# Substitutions in a minibinder for 4-carboxymuconolactone decarboxylase

The target is 4-carboxymuconolactone decarboxylase from Rhodobacterales, and the starting design is an 81-residue helical minibinder. All structures and binding changes here are computed, not measured.

Target: MNSKIKLGMKTRKSVLGKDHLDKVSENITDLDKPFQEFITEYAWGNVWSNPKLSKRERSMLTLVILASQGSYEEFKLHVKACRNTETSPDDMIEAMMHVAIYAGLPKANSAIKLIKEEIKLWN

Starting design: GPYAELSEVTRALAIVNFEDEIKESLARIARSSDPEERRRLRERARRAARRLLQVLREDGEPDSDPLIIFARAVLRQLGAQ

The two are predicted to dock like this:
């Protein structure tokens, strides 16, 4: 097996969690297999596995990008991931302050509502 | 065997899951004083180590692979062969 796929899967599980990856694995078909291999190798094995940024820093960047694009389903997944990347609720709010300034207040407001909903489940 | 027909992604996840299960079981054994819990955790770690060996071999990994070496060491330490 490609060493970047094995490394990428280790990183992907550590960030997104076992339950998410078990569901992904159960739903892979021949149709999306190339996409799953691509993201496991390149997004996770290359980008997320590079230690130049911490997992926390990478989570904050990811939240900013997803909130700015309005990609709210993926945003919710990455808010859940913050438990695993040592990204605190305060860190998430600070990231949304950048979204407010550079992408727009309505997007930041919508994203903050999703953060608040998710962190209620943490306790 | 049961892993050779799977995608590389699914085999990679199995490898990661079995390694993590071994490490988690060993960590829980280290902090448990309950003999019955320790016995159950040892069996869980042994089963995960056997499955890890199987998926690595079906993936075509050589015996020099660090995870194969790790899994074999776990089986020896826990009283399997």

The binder lies against a mostly helical site, chiefly through helix 1. Its V9, A12, L13 and V16 cover a stretch including target M9, L21 and I28, while N17 and D20 make polar contacts with target K13. Farther along the binder, D59 meets target M1 and D65 pairs with target K6.

Each design is compared with the parent sequence, meaning the best one so far.

## R11Y

What does an aromatic ring do at this helix 1 position?

Result: R11Y is predicted to be very damaging. Binder R11 only grazes target M1, yet with tyrosine the complex has no reliable pose. So faint a contact does not explain the loss.

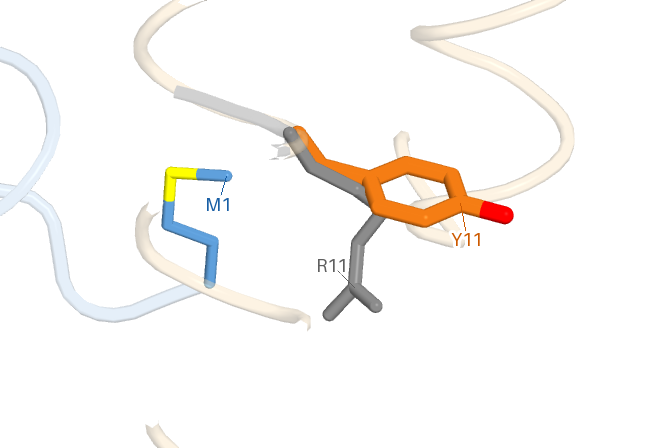
R11Y laid onto the parent's pose near target M1, with the old side chain gray, the new one orange and target residues blue. In every panel, a dashed line is a polar contact in that particular model; the description keeps to bonds found in a majority of the models.

## S7E

Can the loop before helix 1 take an acid?

Result: The substitution is predicted to be highly harmful. Binder S7 rests against target K33. Glutamate might seem a natural partner for that lysine, but no convincing complex emerges.

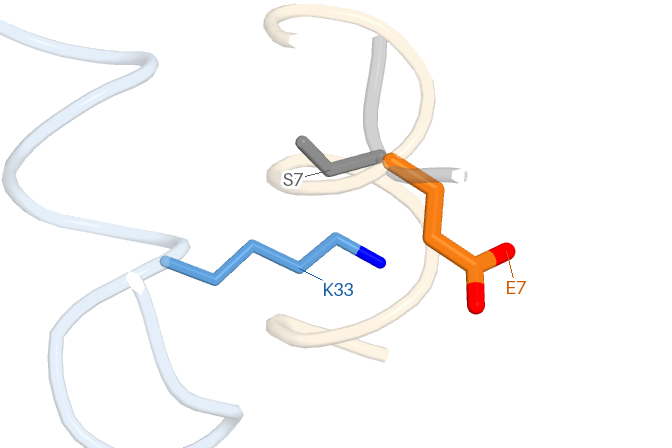
S7E overlaid on the parent's pose, beside target K33.

## L13M

How does methionine compare with leucine in the middle of helix 1?

Result: L13M is predicted to be severely damaging. The methionine keeps leucine's contacts with target M9 and L21 and reaches target S25, but binder N17 loses its hydrogen bond to target D22. Leucine's shorter, branched shape may fit better.

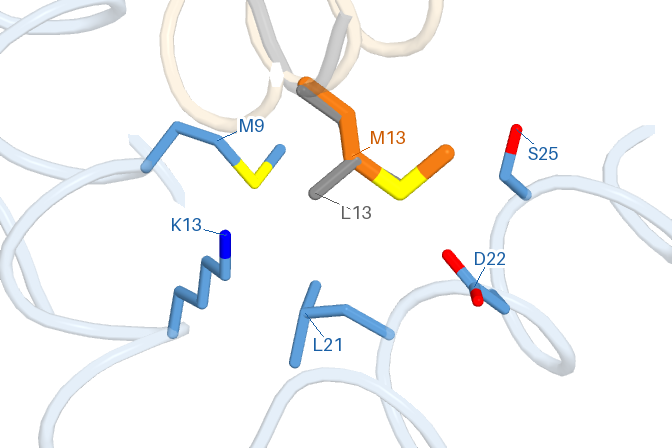
L13M among target M9, K13, L21, D22 and S25.

## A12I

What happens when this helix 1 alanine grows?

Result: Isoleucine is predicted to be harmful. It adds target I5 to alanine's partners, M1 and M9. Binder E8 and D59 lose hold of target M1, however, as I15 and E61 take it up and E19 pairs with target K6. The bulk seems to rearrange the interface unfavorably.

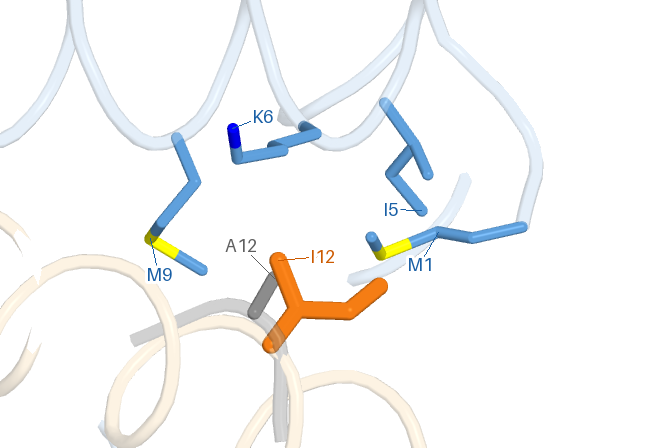
A12I with target M1, I5, K6 and M9.

## L13K

Does a positive charge suit position 13?

Result: L13K is predicted to be damaging, though less so than L13M. The lysine still touches target M9 and L21, reaches S25 and forms a salt bridge with target D22. That pairing may only partly offset the loss of leucine's fit.

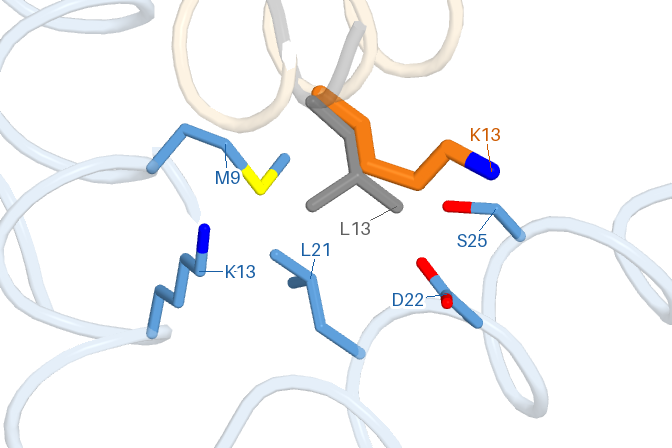
L13K near target M9, K13, L21, D22 and S25.

## V16Q

Can a polar amide replace this helix 1 valine?

Result: V16Q is predicted to be very harmful. Binder V16 nestles against target M9, K10 and K13, whereas the glutamine design finds no dependable placement. Lysines have long hydrocarbon stems, so this spot may favor a compact hydrophobic group despite the nearby charges.

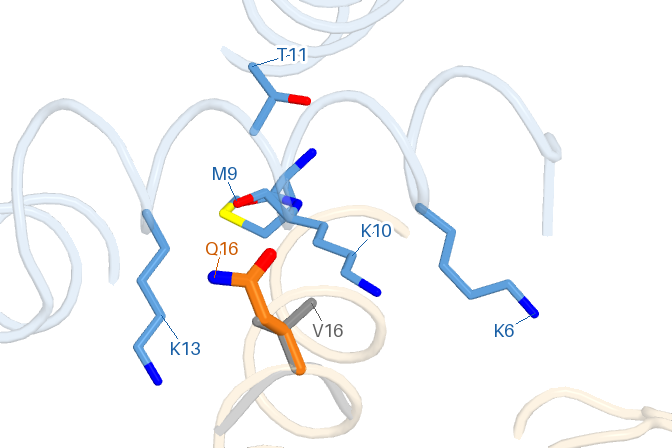
V16Q superimposed on the parent's pose, with target K6, M9, K10, T11 and K13.

## E8R/R11Q/L13I/D20E

How do these substitutions along helix 1 fare together?

Result: The set is predicted to be highly damaging. It alters binder residues facing target M1, the packing against target M9 and L21, and the salt bridge to target K13. The resulting pose is uncertain, and no single substitution can be blamed.

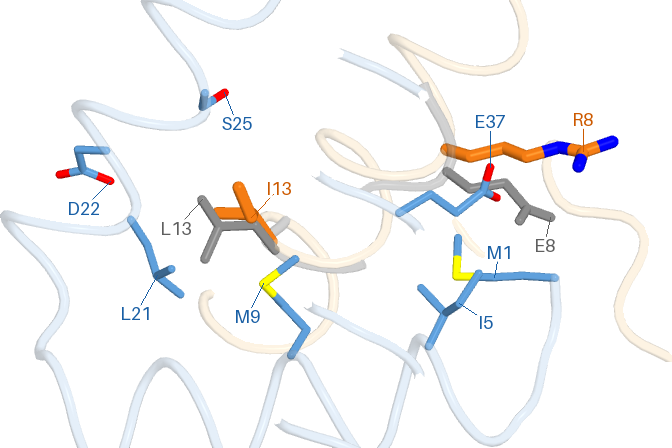
L13I and E8R with target M1, I5, M9, L21, D22, S25 and E37.

## E8Y/V9Y/E19W/D59M

What about aromatic rings on helix 1 and a methionine on helix 2?

Result: This combination is predicted to be severely harmful. In the parent, E8 and D59 touch target M1, V9 sits against target I28, Q36 and E37, and E19 skims target K10. No credible pose remains, perhaps through crowding, though the effects cannot be separated.

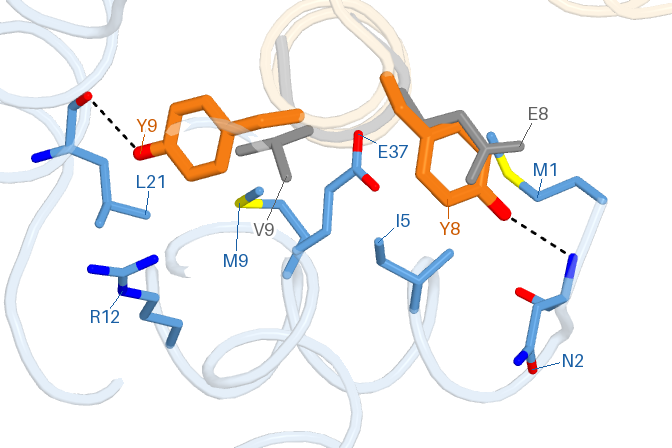
V9Y and E8Y with target M1, N2, I5, M9, R12, L21 and E37.

## E8V

What follows from swapping an acid for valine early in helix 1?

Result: E8V is predicted to be helpful. Glutamate packs only against target M1, while valine also reaches I5 and E37, and binder E61 gains a hydrogen bond to the target M1 backbone. Better packing, or removing a negative charge near target E37, could account for it. This design becomes the parent sequence.

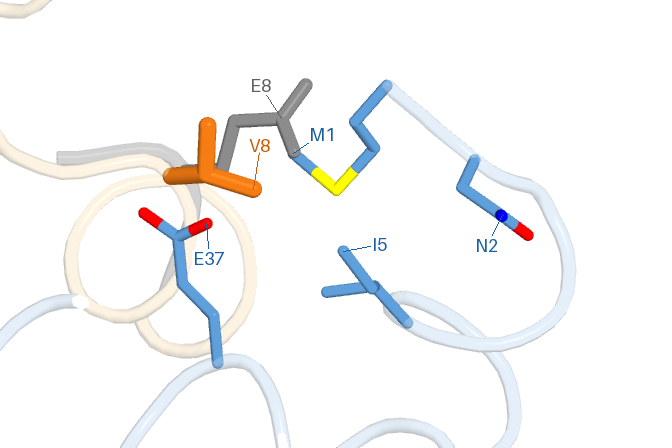
E8V beside target M1, N2, I5 and E37.

## V8E/F18N/K23E/E43R

How does restoring glutamate combine with other polar substitutions?

Result: Together they are predicted to be harmful. Binder position 8 keeps target M1 and I5 but loses E37, and binder E61's hydrogen bond disappears. K23E removes a like charge near target K10 without gaining a partner, and positions 18 and 43 make no lasting target contact. The reversal at 8 is a plausible but unproven cause.

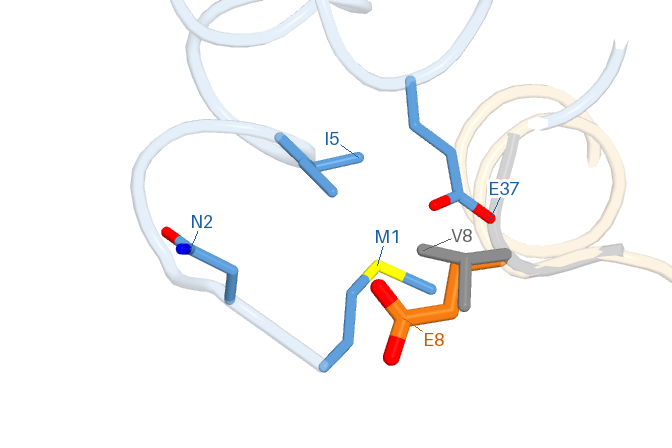
V8E with target M1, N2, I5 and E37.

## T10Q/I15M/I22V/V74S

What comes of changing helices 1 and 3 together?

Result: The group is predicted to be advantageous. Binder T10 hydrogen-bonds to target S25; Q10 bonds to its backbone and also packs against it. M15 settles onto target M1 and K6, which I15 only brushes. Positions 22 and 74 have no steady target contact. Longer reach may help, but no substitution can take sole credit. All four carry forward in the new parent sequence.

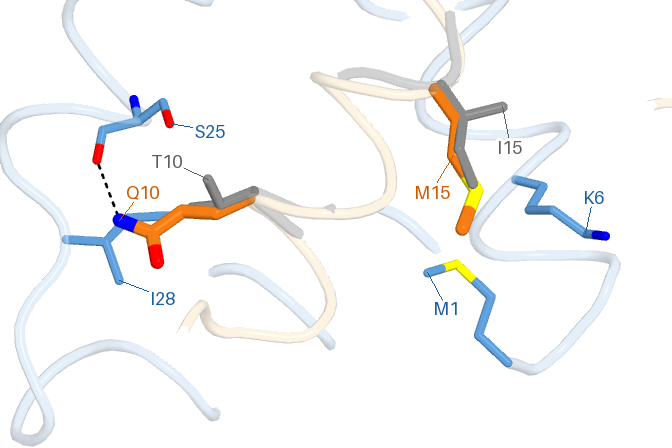
T10Q and I15M with target M1, K6, S25 and I28.

## A12F

How does a ring fare at position 12?

Result: A12F is predicted to be very damaging. Phenylalanine keeps target M9 but trades M1 for K10 and K13. Despite new contacts near the start of the binder, its V9 loses target Q36 and E37, and its L13 loses target M9. As with isoleucine, extra bulk appears to disturb how the helix sits.

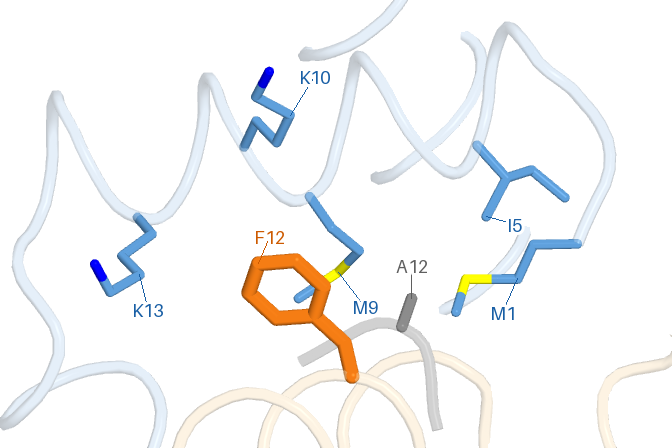
A12F among target M1, I5, M9, K10 and K13.

## N17Y/D20E/D59N/E61F

Can these polar positions be remodelled at once?

Result: The substitutions are predicted to be highly harmful. The parent's N17 and D20 engage target K13, N17 also bonds to target D22, and D59 and E61 hold target M1, with E61 also pairing with target K6. With all of them changed, no trustworthy pose is found, and their individual roles stay unresolved.

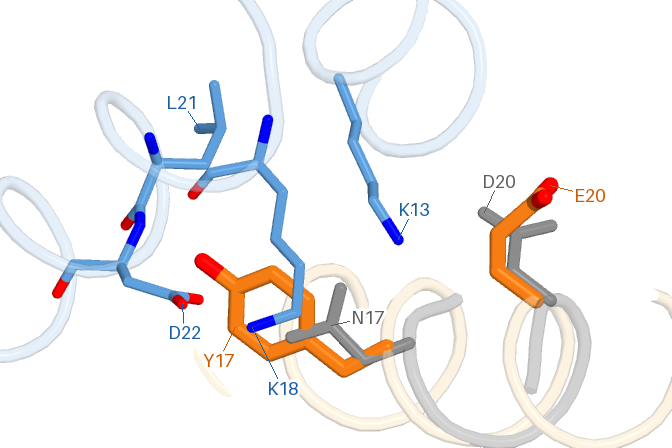
N17Y and D20E laid onto the parent's pose, with target K13, K18, L21 and D22.

## D59V

What does valine do in place of this helix 2 aspartate?

Result: D59V is predicted to be damaging. Aspartate packs against target M1 and hydrogen-bonds to its backbone. Valine's side chain cannot form that bond and keeps no steady contact, which probably explains the loss.

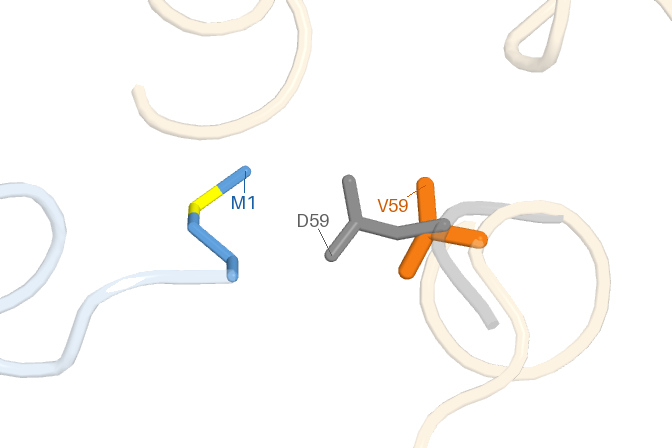
D59V near target M1.

## V9T

Does adding a hydroxyl at position 9 matter?

Result: V9T is predicted to be harmless, with no clear gain. Threonine, similar in shape to valine, stays against target I28 and Q36 and replaces packing on target E37 with a hydrogen bond to its backbone. The parent keeps V9.

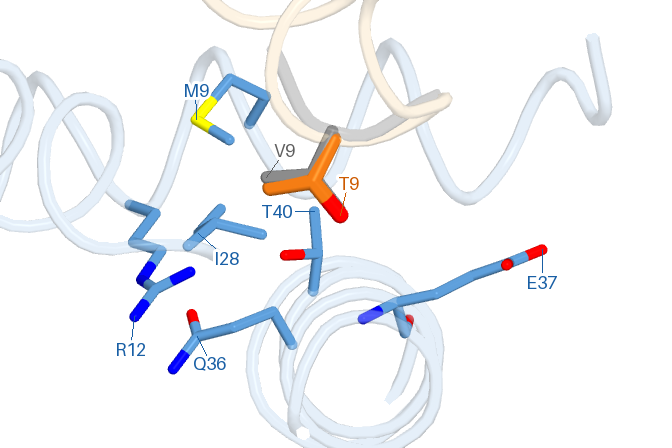
V9T with target M9, R12, I28, Q36, E37 and T40.

## V8K

How does lysine compare with valine at position 8?

Result: Lysine is predicted to be tolerated, leaving binding about the same. It gives up the current parent's contacts with target M1 and I5 and leans on target E37. Hydrophobic packing thus seems dispensable here, and avoiding an acid may matter more. The parent keeps V8.

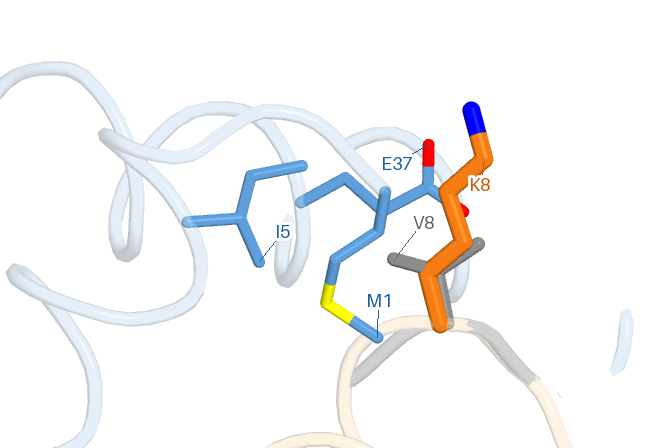
V8K with target M1, I5 and E37.

## What the target wants from a binder

The best design carries E8V/T10Q/I15M/I22V/V74S. It has a confidently modelled interface and is predicted to bind far better than the start.

Final design: GPYAELSVVQRALAMVNFEDEVKESLARIARSSDPEERRRLRERARRAARRLLQVLREDGEPDSDPLIIFARASLRQLGAQ

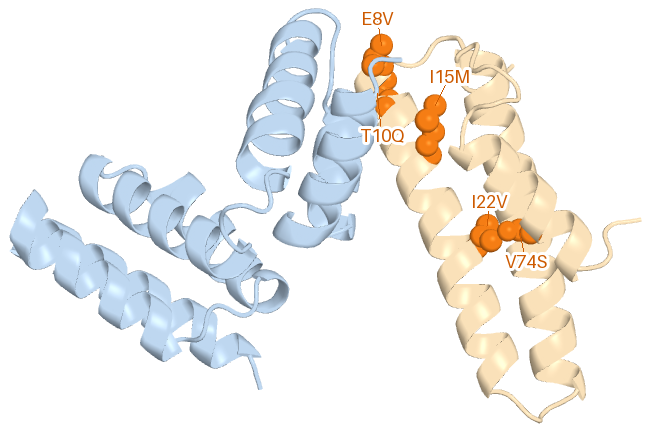
The final complex, with the target pale blue, the binder pale orange and side chains that differ from the start as orange spheres.

The predictions favor a close-fitting helix 1 over target M9, with a small alanine at binder position 12, leucine at 13 and valine at 16. Position 9 takes valine or threonine against target I28 and Q36, and position 8 takes valine or lysine in preference to glutamate. Q10 and M15 extend the packing, though they are supported only as part of a group.

Around this core, the modelled interface is polar. Binder D59 is favored for holding the target M1 backbone. N17 and D20 meet target K13, E19 meets target K10, and E61 and D65 meet target K6, although none of these five is tested alone.

The predictions argue against bulk at binder position 12, longer unbranched side chains at 13, glutamine at 16, glutamate at 7, tyrosine at 11 and valine at 59. On this surface, an added contact or salt bridge does not appear to make up for a poorer fit.